Substitutions in an antibody Fv against a Kazal domain protein from Flavobacteriales

The target sequence was: MVSCNKPLNCVPTPSSNNGICIDSTLIVDNGVCTEEWNPVCGCNGVTYSNSCHATIFGGVTSYVPGECCD

The starting heavy and light chains, each numbered sequentially, were: VH: EVQLQQSGAELVKPGASVKLSCKASGYDFTDQVMHWVKQRPGRGLEWIGRIIPEFDIAKYNLKFKSKATLTVDKPSSTAYMQLSSLTSEDSAVYYCARRDILGGIAMDYWGQGTTLTVSS VL: QAVVTQESALTTSPGETVTLTCRSSTGAVTTDTYRNWVQEKPRHLFTGLIGGIGNRVPGVPARFSGSLIGNKAALTITGAQTEDEAIYFCALHDGGEWVFGGGTKLTVL

The predicted pose of the binder on its target:
């Protein structure tokens, strides 16, 4: 039987630091990020297209390279 | 042993520009936010802005948007603030302060301050 | 822009509990309002005490705590010590900007 898994390159959701995953003060209205696909998995379990999007649009304080498995 | 070492005192003439520096050590410079704060006697503290060194993206207090420019040099772990079109109102002590987003979103470590005097 | 207001001066004695407050002109300080409490000692020695929504900075003595009292942010020193004599600044995050109060000079006699 073939087991069904998340994509082989997916990563587990990382821990938030001291329980603080989202810091809205990181968000920049009208901020500009590259459109590069270099995904990161945020501590909130959301895959972002790159670390800039996670940070200045998402306010995410902790992320790791790769797509979230969840 | 987080340290923020700021550049020395400056005496400048009105209308000039100055570039102040803040060299960080004891932590990964690109992992934290750097704030800049102005202190004048009797006026308390004013937040100038902050920069996210990883992306070289700054946000400014609207009052300072045409006065201050925040930049970083990642290889040297150094933050810079340029102040332009100096007037006597710009005479102050200027601080850099690290905001630790990992440890509760606090301005936990501060530099020693740089005194700027704009002589009329 | 908001105006952040703090007591200009307070006096306490060693061992007593003292509370400093911080209010915004634009509205109540709530559980969602990011805030900072910063201590200034002589010769421009600044130290962060409290950040976020009231989190103590690691290494700051447990006698310092952040809270809300009514519509204001509060810094409480439980069992004040003579070395706590300093100026205490509050900063509130409002409208995408940080606004500092005028500072409270705490005297410990």
């Amino acid at each position: 039987m073939v087991s069904c898994n998340k994509p082989l390159n997916c990563v587990p959701t990382p821990s938030s630091n001291n329980g603080i995953c989202i810091d809205s003060t990181l968000i920049v209205d009208n901020g500009v990020c590259t459109e590069e696909w270099n995904p990161v998995c945020g501590c909130n379990g959301v895959t972002y297209s790159n670390s800039c999007h996670a940070t200045i649009f998402g306010g995410v304080t902790s992320y790791v390279p790769g797509e979230c498995c969840d | 042993e987080v340290q923020l070492q700021q550049s020395g005192a400056e005496l400048v003439k009105p209308g000039a520009s100055v570039k102040l520096s803040c060299k960080a050590s004891g932590y990964d410079f690109t992992d934290q936010v750097m704030h800049w704060v102005k202190q004048r006697p009797g006026r308390g503290l004013e937040w100038i802005g902050r920069i996210i060194p990883e992306f070289d993206i700054a946000k400014y207090n609207l009052k300072f948007k045409s006065k201050a420019t925040l930049t970083v040099d990642k290889p040297s772990s150094t933050a810079y603030m340029q102040l332009s079109s100096l007037t006597s109102e710009d005479s102050a002590v200027y601080y850099c302060a690290r905001r630790d987003i990992l440890g509760g979103i606090a301005m936990d470590y501060w530099g020693q301050g740089t005194t700027l005097t704009v002589s009329s | 822009q908001a105006v952040v207001t703090q007591e200009s001066a307070l006096t306490t004695s060693p061992g007593e509990t003292v509370t400093l407050t911080c209010r915004s002109s634009t509205g109540a300080v709530t559980t969602d309002t990011y805030r900072n409490w910063v201590q200034e000692k002589p010769r421009h020695l600044f130290t962060g005490l409290i950040g976020g929504i009231g989190n103590r900075v690691p290494g700051v003595p447990a006698r310092f705590s952040g809270s809300l009292i009514g519509n204001k942010a509060a810094l409480t020193i439980t069992g004040a010590q003579t070395e706590d004599e300093a100026i205490y600044f509050c900063a509130l995050h409002d409208g995408g900007e940080w606004v500092f109060g005028g500072g409270t000079k705490l005297t410990v006699l």

All structures and binding outcomes here were computed, and none was checked by experiment.

1. Heavy Phe55Trp sent computed binding down. In CDR-H2, the phenylalanine had rested against target Ser51, Cys52 and Thr55, whereas the mutant could not be placed reliably on the target. The larger indole may not have fitted this helical patch. The starting design remained the template.

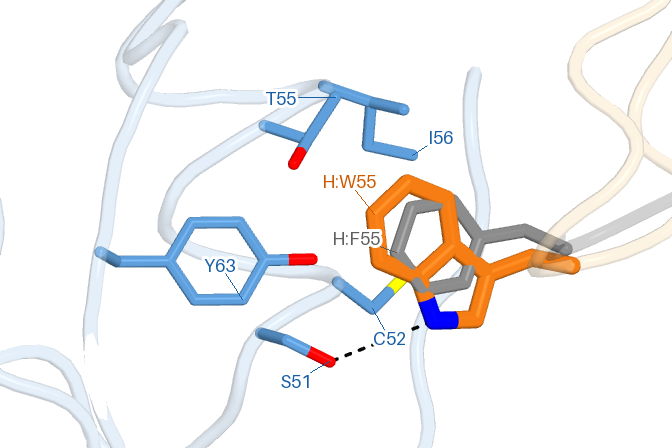
Heavy Phe55Trp near target Ser51, Cys52 and Thr55, with the old side chain gray, the new one orange and target residues blue. The close-ups each come from a single predicted structure, whose polar contacts are dashed; only those that persist from model to model count as bonds in the text.

2. Heavy Ile101Thr with light Tyr34His came out behind in the prediction. The isoleucine, in CDR-H3, had lain against target Leu26. The tyrosine, in CDR-L1, had hydrogen-bonded to the target Ile22 backbone and touched Asp23 and Thr25. No dependable binding geometry emerged, and either substitution could have been responsible.

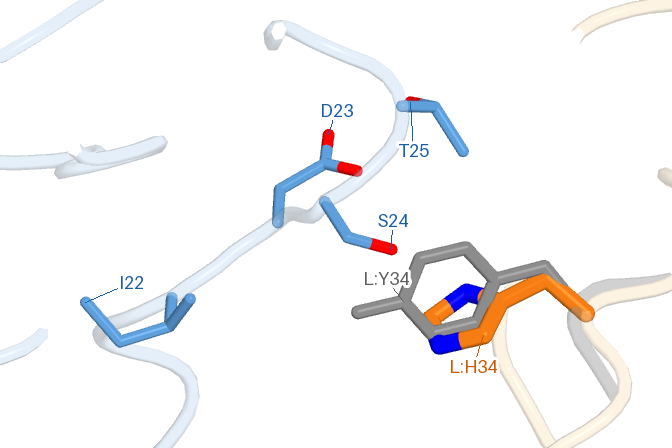
Light Tyr34His laid onto the template's pose, near target Ile22, Asp23, Ser24 and Thr25.

3. Light Tyr34Lys lowered computed binding and left the docking uncertain. Although target Asp23 offered an opposite charge, a flexible lysine was probably a poor replacement for a ring lying against Asp23 and Thr25.

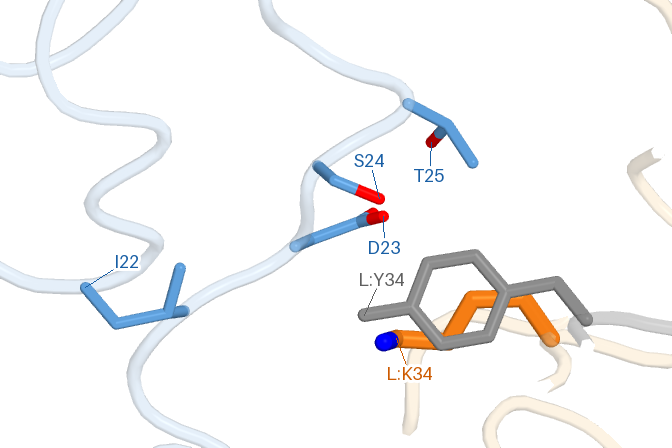
Light Tyr34Lys beside target Ile22, Asp23, Ser24 and Thr25.

4. With light Ile53Arg and light His93Phe, computed binding went up, and this mutant became the template. Position 53, in CDR-L2, had no persistent target contact before or after, while Phe93, in CDR-L3, met target Thr25 as the histidine had. New hydrogen bonds joined heavy Arg50 to the target Leu26 backbone and light Tyr34 to the target Ser24 backbone. The Fv may have seated better, though neither substitution could be credited alone.

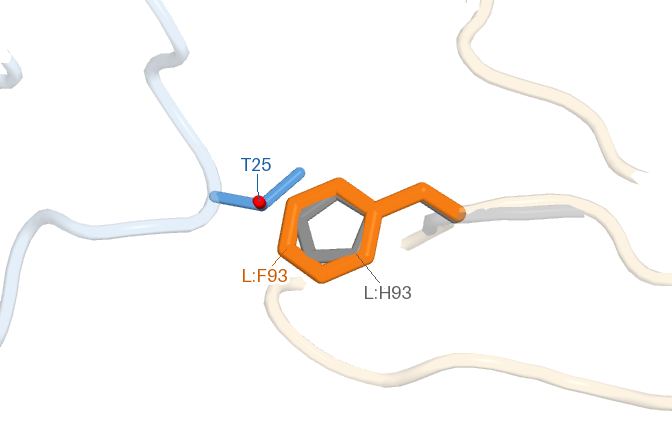
Light His93Phe next to target Thr25.

5. Heavy Gly104Phe plus light Phe93Gln fell far behind in the prediction, with no trustworthy placement. The CDR-H3 glycine had only grazed target Ile20, and light Phe93 had covered target Thr25. Crowding the loop, removing that ring, or both could have explained the drop.

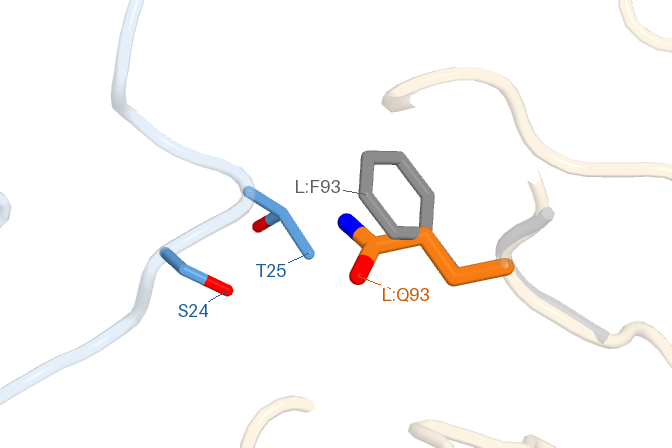
Light Phe93Gln superimposed on the template's pose, near target Ser24 and Thr25.

6. Heavy Arg99Tyr raised computed binding and was carried forward. The CDR-H3 arginine's salt bridge to target Asp23 gave way to a tyrosine that lay against Asp23 and hydrogen-bonded to both it and Thr25. Heavy Phe55 now reached target Ile56, light Trp98 met target Thr25, and the heavy Gly103 backbone bonded to target Asn18, although heavy Ile101 slipped from target Thr61. A ring with a hydroxyl apparently served better here than a charge.

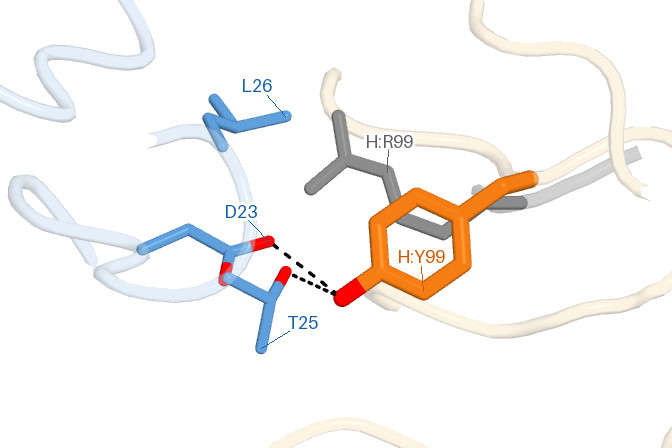
Heavy Arg99Tyr among target Asp23, Thr25 and Leu26.

7. Heavy Ile105Ala together with light Tyr34His came out ahead in the prediction and became the template. Shortening the CDR-H3 isoleucine removed its contact with target Ile20, leaving an alanine that just brushed Asp23, and light Arg53 now lay against target Ile20. Light His34 gave up the tyrosine's bond to the target Ile22 backbone but hydrogen-bonded to Ser24 and stayed against Asp23 and Thr25. The same histidine had been part of the setback in mutant 2, so its value may have depended on its neighbors.

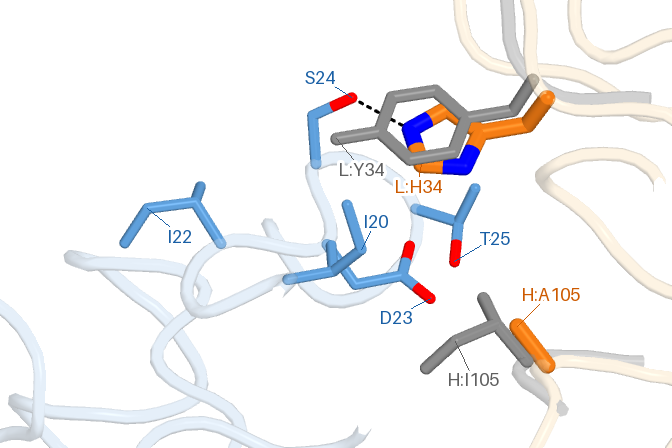
Light Tyr34His and heavy Ile105Ala with target Ile20, Ile22, Asp23, Ser24 and Thr25.

8. Heavy Ile101Phe and heavy Gly103Gln together brought computed binding down. The phenylalanine pressed on target Leu26 and Thr61, which the isoleucine had only skimmed, and the glutamine preserved the backbone bond to target Asn18. These contacts did not explain the loss.

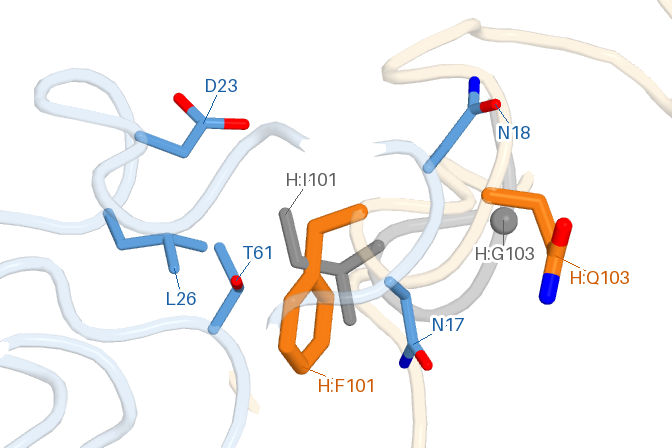
Heavy Ile101Phe and Gly103Gln near target Asn17, Asn18, Leu26 and Thr61.

9. Light Phe93Glu finished behind the template in the prediction. The glutamate still touched target Thr25, and heavy Ile57 picked up target Val28. The likely cost was replacing a nonpolar ring with a carboxylate, which is hard to bury and faced an already acidic target.

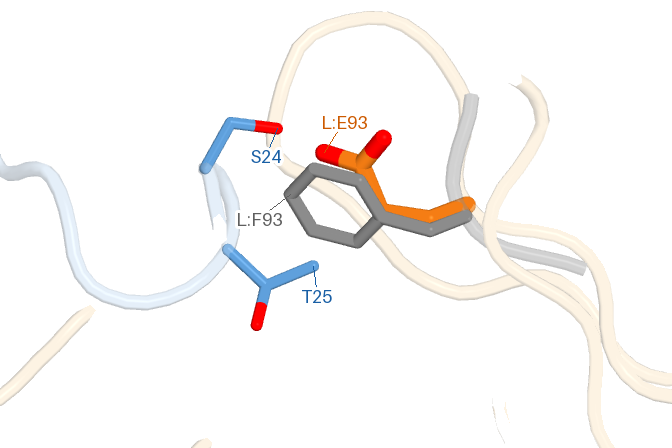
Light Phe93Glu beside target Ser24 and Thr25.

10. For heavy Phe55Thr with heavy Leu102Lys, computed binding dropped. The phenylalanine had spanned target Ser51, Cys52, Thr55 and Ile56, but threonine reached only Cys52. In CDR-H3, the lysine grazed target Asn17 and Thr61 as leucine had, and the bond from heavy Gly103 to target Asn18 disappeared. Lost coverage of the helix was a plausible cause, though it was not isolated.

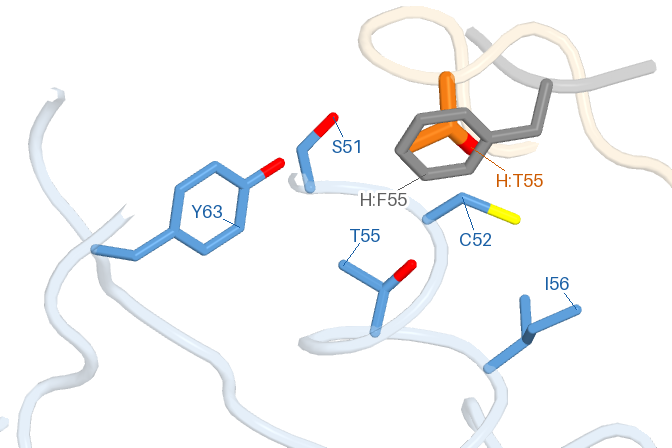
Heavy Phe55Thr facing target Ser51, Cys52, Thr55 and Ile56.

11. Light Arg53Tyr left computed binding about level. Like arginine, the tyrosine lay against target Ile20, and it added a hydrogen bond to the target Ile22 backbone. That bond brought no evident benefit, and the template kept its arginine.

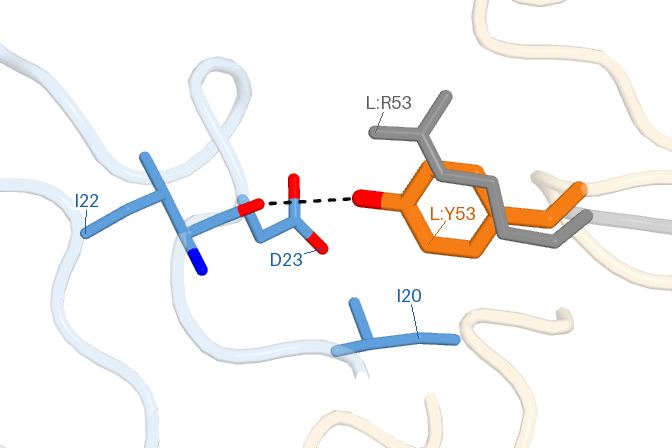
Light Arg53Tyr near target Ile20, Ile22 and Asp23.

12. Light Asp94Tyr made little difference to the prediction and was not retained. Neither side chain at this CDR-L3 position engaged the target consistently, which probably explained the tolerance, although heavy Lys59 gained contact with target Val28.

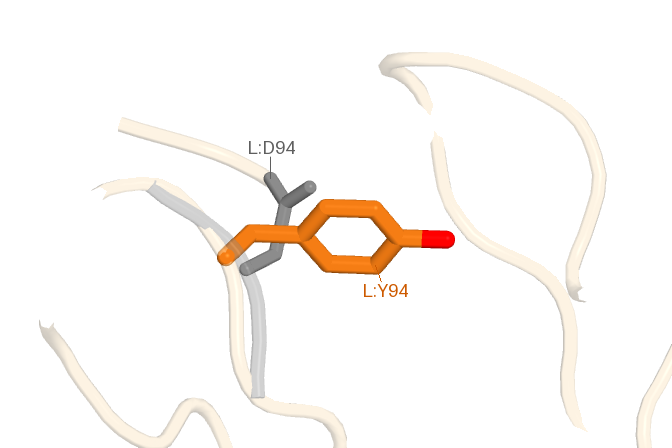
Light Asp94Tyr, with no target residue close enough to be drawn.

13. Heavy Tyr99Gln combined with light His34Tyr sent computed binding sharply down. The glutamine kept a hydrogen bond to target Asp23, and the restored tyrosine bonded to the target Ile22 and Ser24 backbone. Heavy Ile57 gained target Val28, but heavy Gly103 lost target Asn18 and light Trp98 lost target Thr25. Both lost contacts had arrived with heavy Tyr99, hinting that its ring helped organize the interface, though the light substitution may also have contributed.

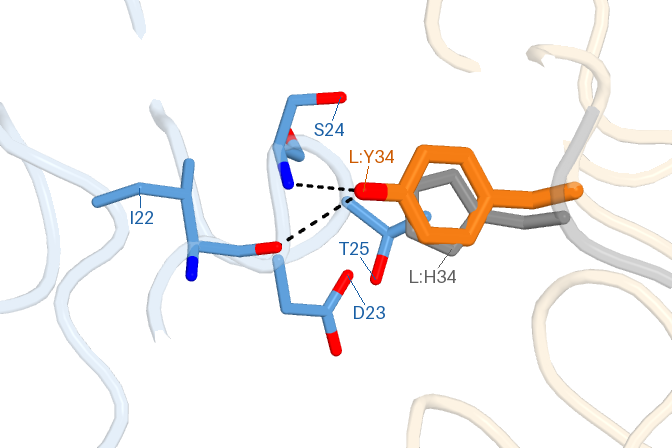
Light His34Tyr against target Ile22, Asp23, Ser24 and Thr25.

14. Heavy Phe55Leu came out roughly even in the prediction, so phenylalanine stayed. Leucine held target Ser51, Cys52 and Thr55 while letting go of Ile56. Alongside the tryptophan and threonine mutants, this suggested that the patch needed moderate hydrophobic bulk, aromatic or not.

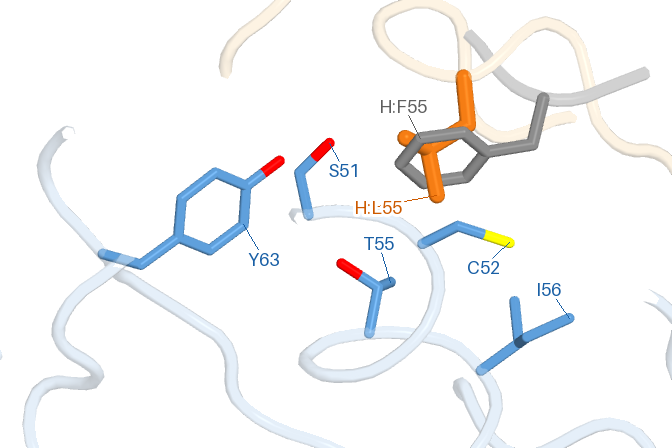
Heavy Phe55Leu by target Ser51, Cys52, Thr55 and Ile56.

15. Heavy Arg50Tyr moved computed binding up, giving a new template. The CDR-H2 arginine had hydrogen-bonded to the backbone of target Thr25 and Leu26. Tyrosine kept the Thr25 bond and also rested against Thr25 and Val28. Nearby, heavy Ile57 met target Val28 and heavy Lys59 bonded to the target Ile27 backbone. The added nonpolar contact presumably outweighed the lost Leu26 bond.

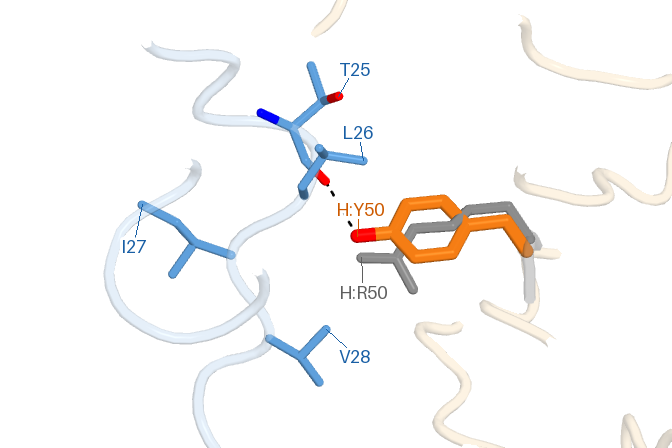
Heavy Arg50Tyr along target Thr25, Leu26, Ile27 and Val28.

16. Heavy Tyr50Asp with light Phe93Leu landed far behind in the prediction. The short aspartate had no lasting target contact, and the leucine only brushed target Ser24 and Thr25. Heavy Lys59 bonded to the target Thr25 backbone and heavy Ile101 met target Asp23, but these apparently could not make up for removing both rings from Thr25.

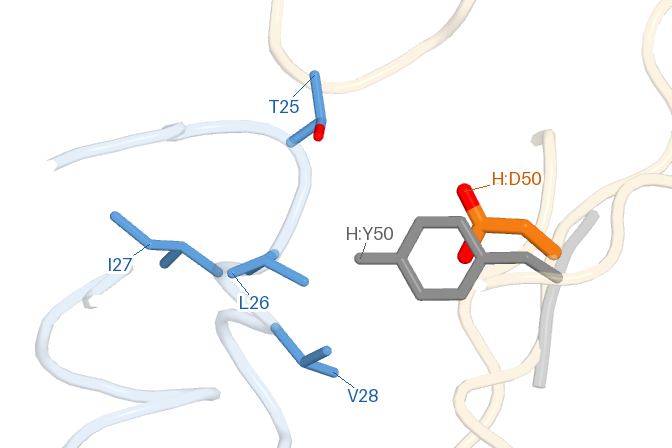
Heavy Tyr50Asp near target Thr25, Leu26, Ile27 and Val28.

The best design was mutant 15, which was far ahead of the start in the prediction and had a confidently modelled interface. It carried heavy Arg50Tyr, Arg99Tyr and Ile105Ala, and light Tyr34His, Ile53Arg and His93Phe.

Its sequences were: VH: EVQLQQSGAELVKPGASVKLSCKASGYDFTDQVMHWVKQRPGRGLEWIGYIIPEFDIAKYNLKFKSKATLTVDKPSSTAYMQLSSLTSEDSAVYYCARYDILGGAAMDYWGQGTTLTVSS VL: QAVVTQESALTTSPGETVTLTCRSSTGAVTTDTHRNWVQEKPRHLFTGLIGGRGNRVPGVPARFSGSLIGNKAALTITGAQTEDEAIYFCALFDGGEWVFGGGTKLTVL

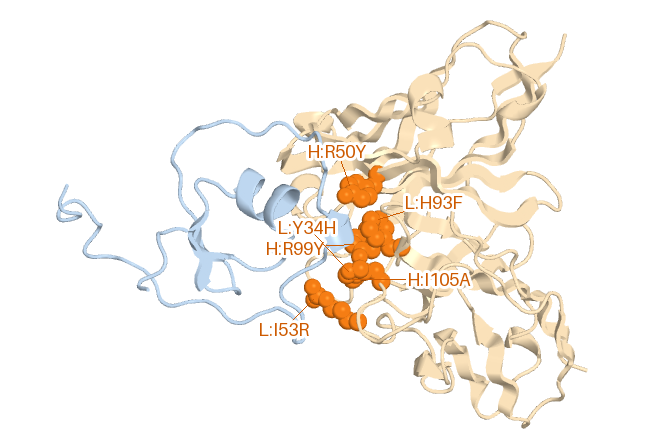
The final complex, with the target pale blue, the Fv pale orange and side chains that differ from the start as orange spheres.

Overall, the predictions favored rings around the target's Asp23 to Val28 stretch. The clearest gains came from tyrosine at heavy 50 and 99, which combined a hydrogen bond with surface contact. Light Phe93 and Trp98 covered target Thr25, and light His34, adopted together with a small heavy Ala105, bonded to target Ser24. On the target helix, heavy 55 was best served by phenylalanine or leucine, with heavy Ile57 against target Val28 and Ile56. At the edges, heavy Ile101 met target Leu26, heavy Lys59 bonded to the target Ile27 backbone, the heavy Gly103 backbone held target Asn18, and light 53 accepted arginine or tyrosine against target Ile20.

The predictions disfavored tryptophan at heavy 55, lysine at light 34 and glutamate at light 93. Less certainly, since these came in pairs, they argued against stripping the rings from heavy 50 or 99, shrinking heavy 55 to threonine, or adding bulk at heavy 101, 103 and 104.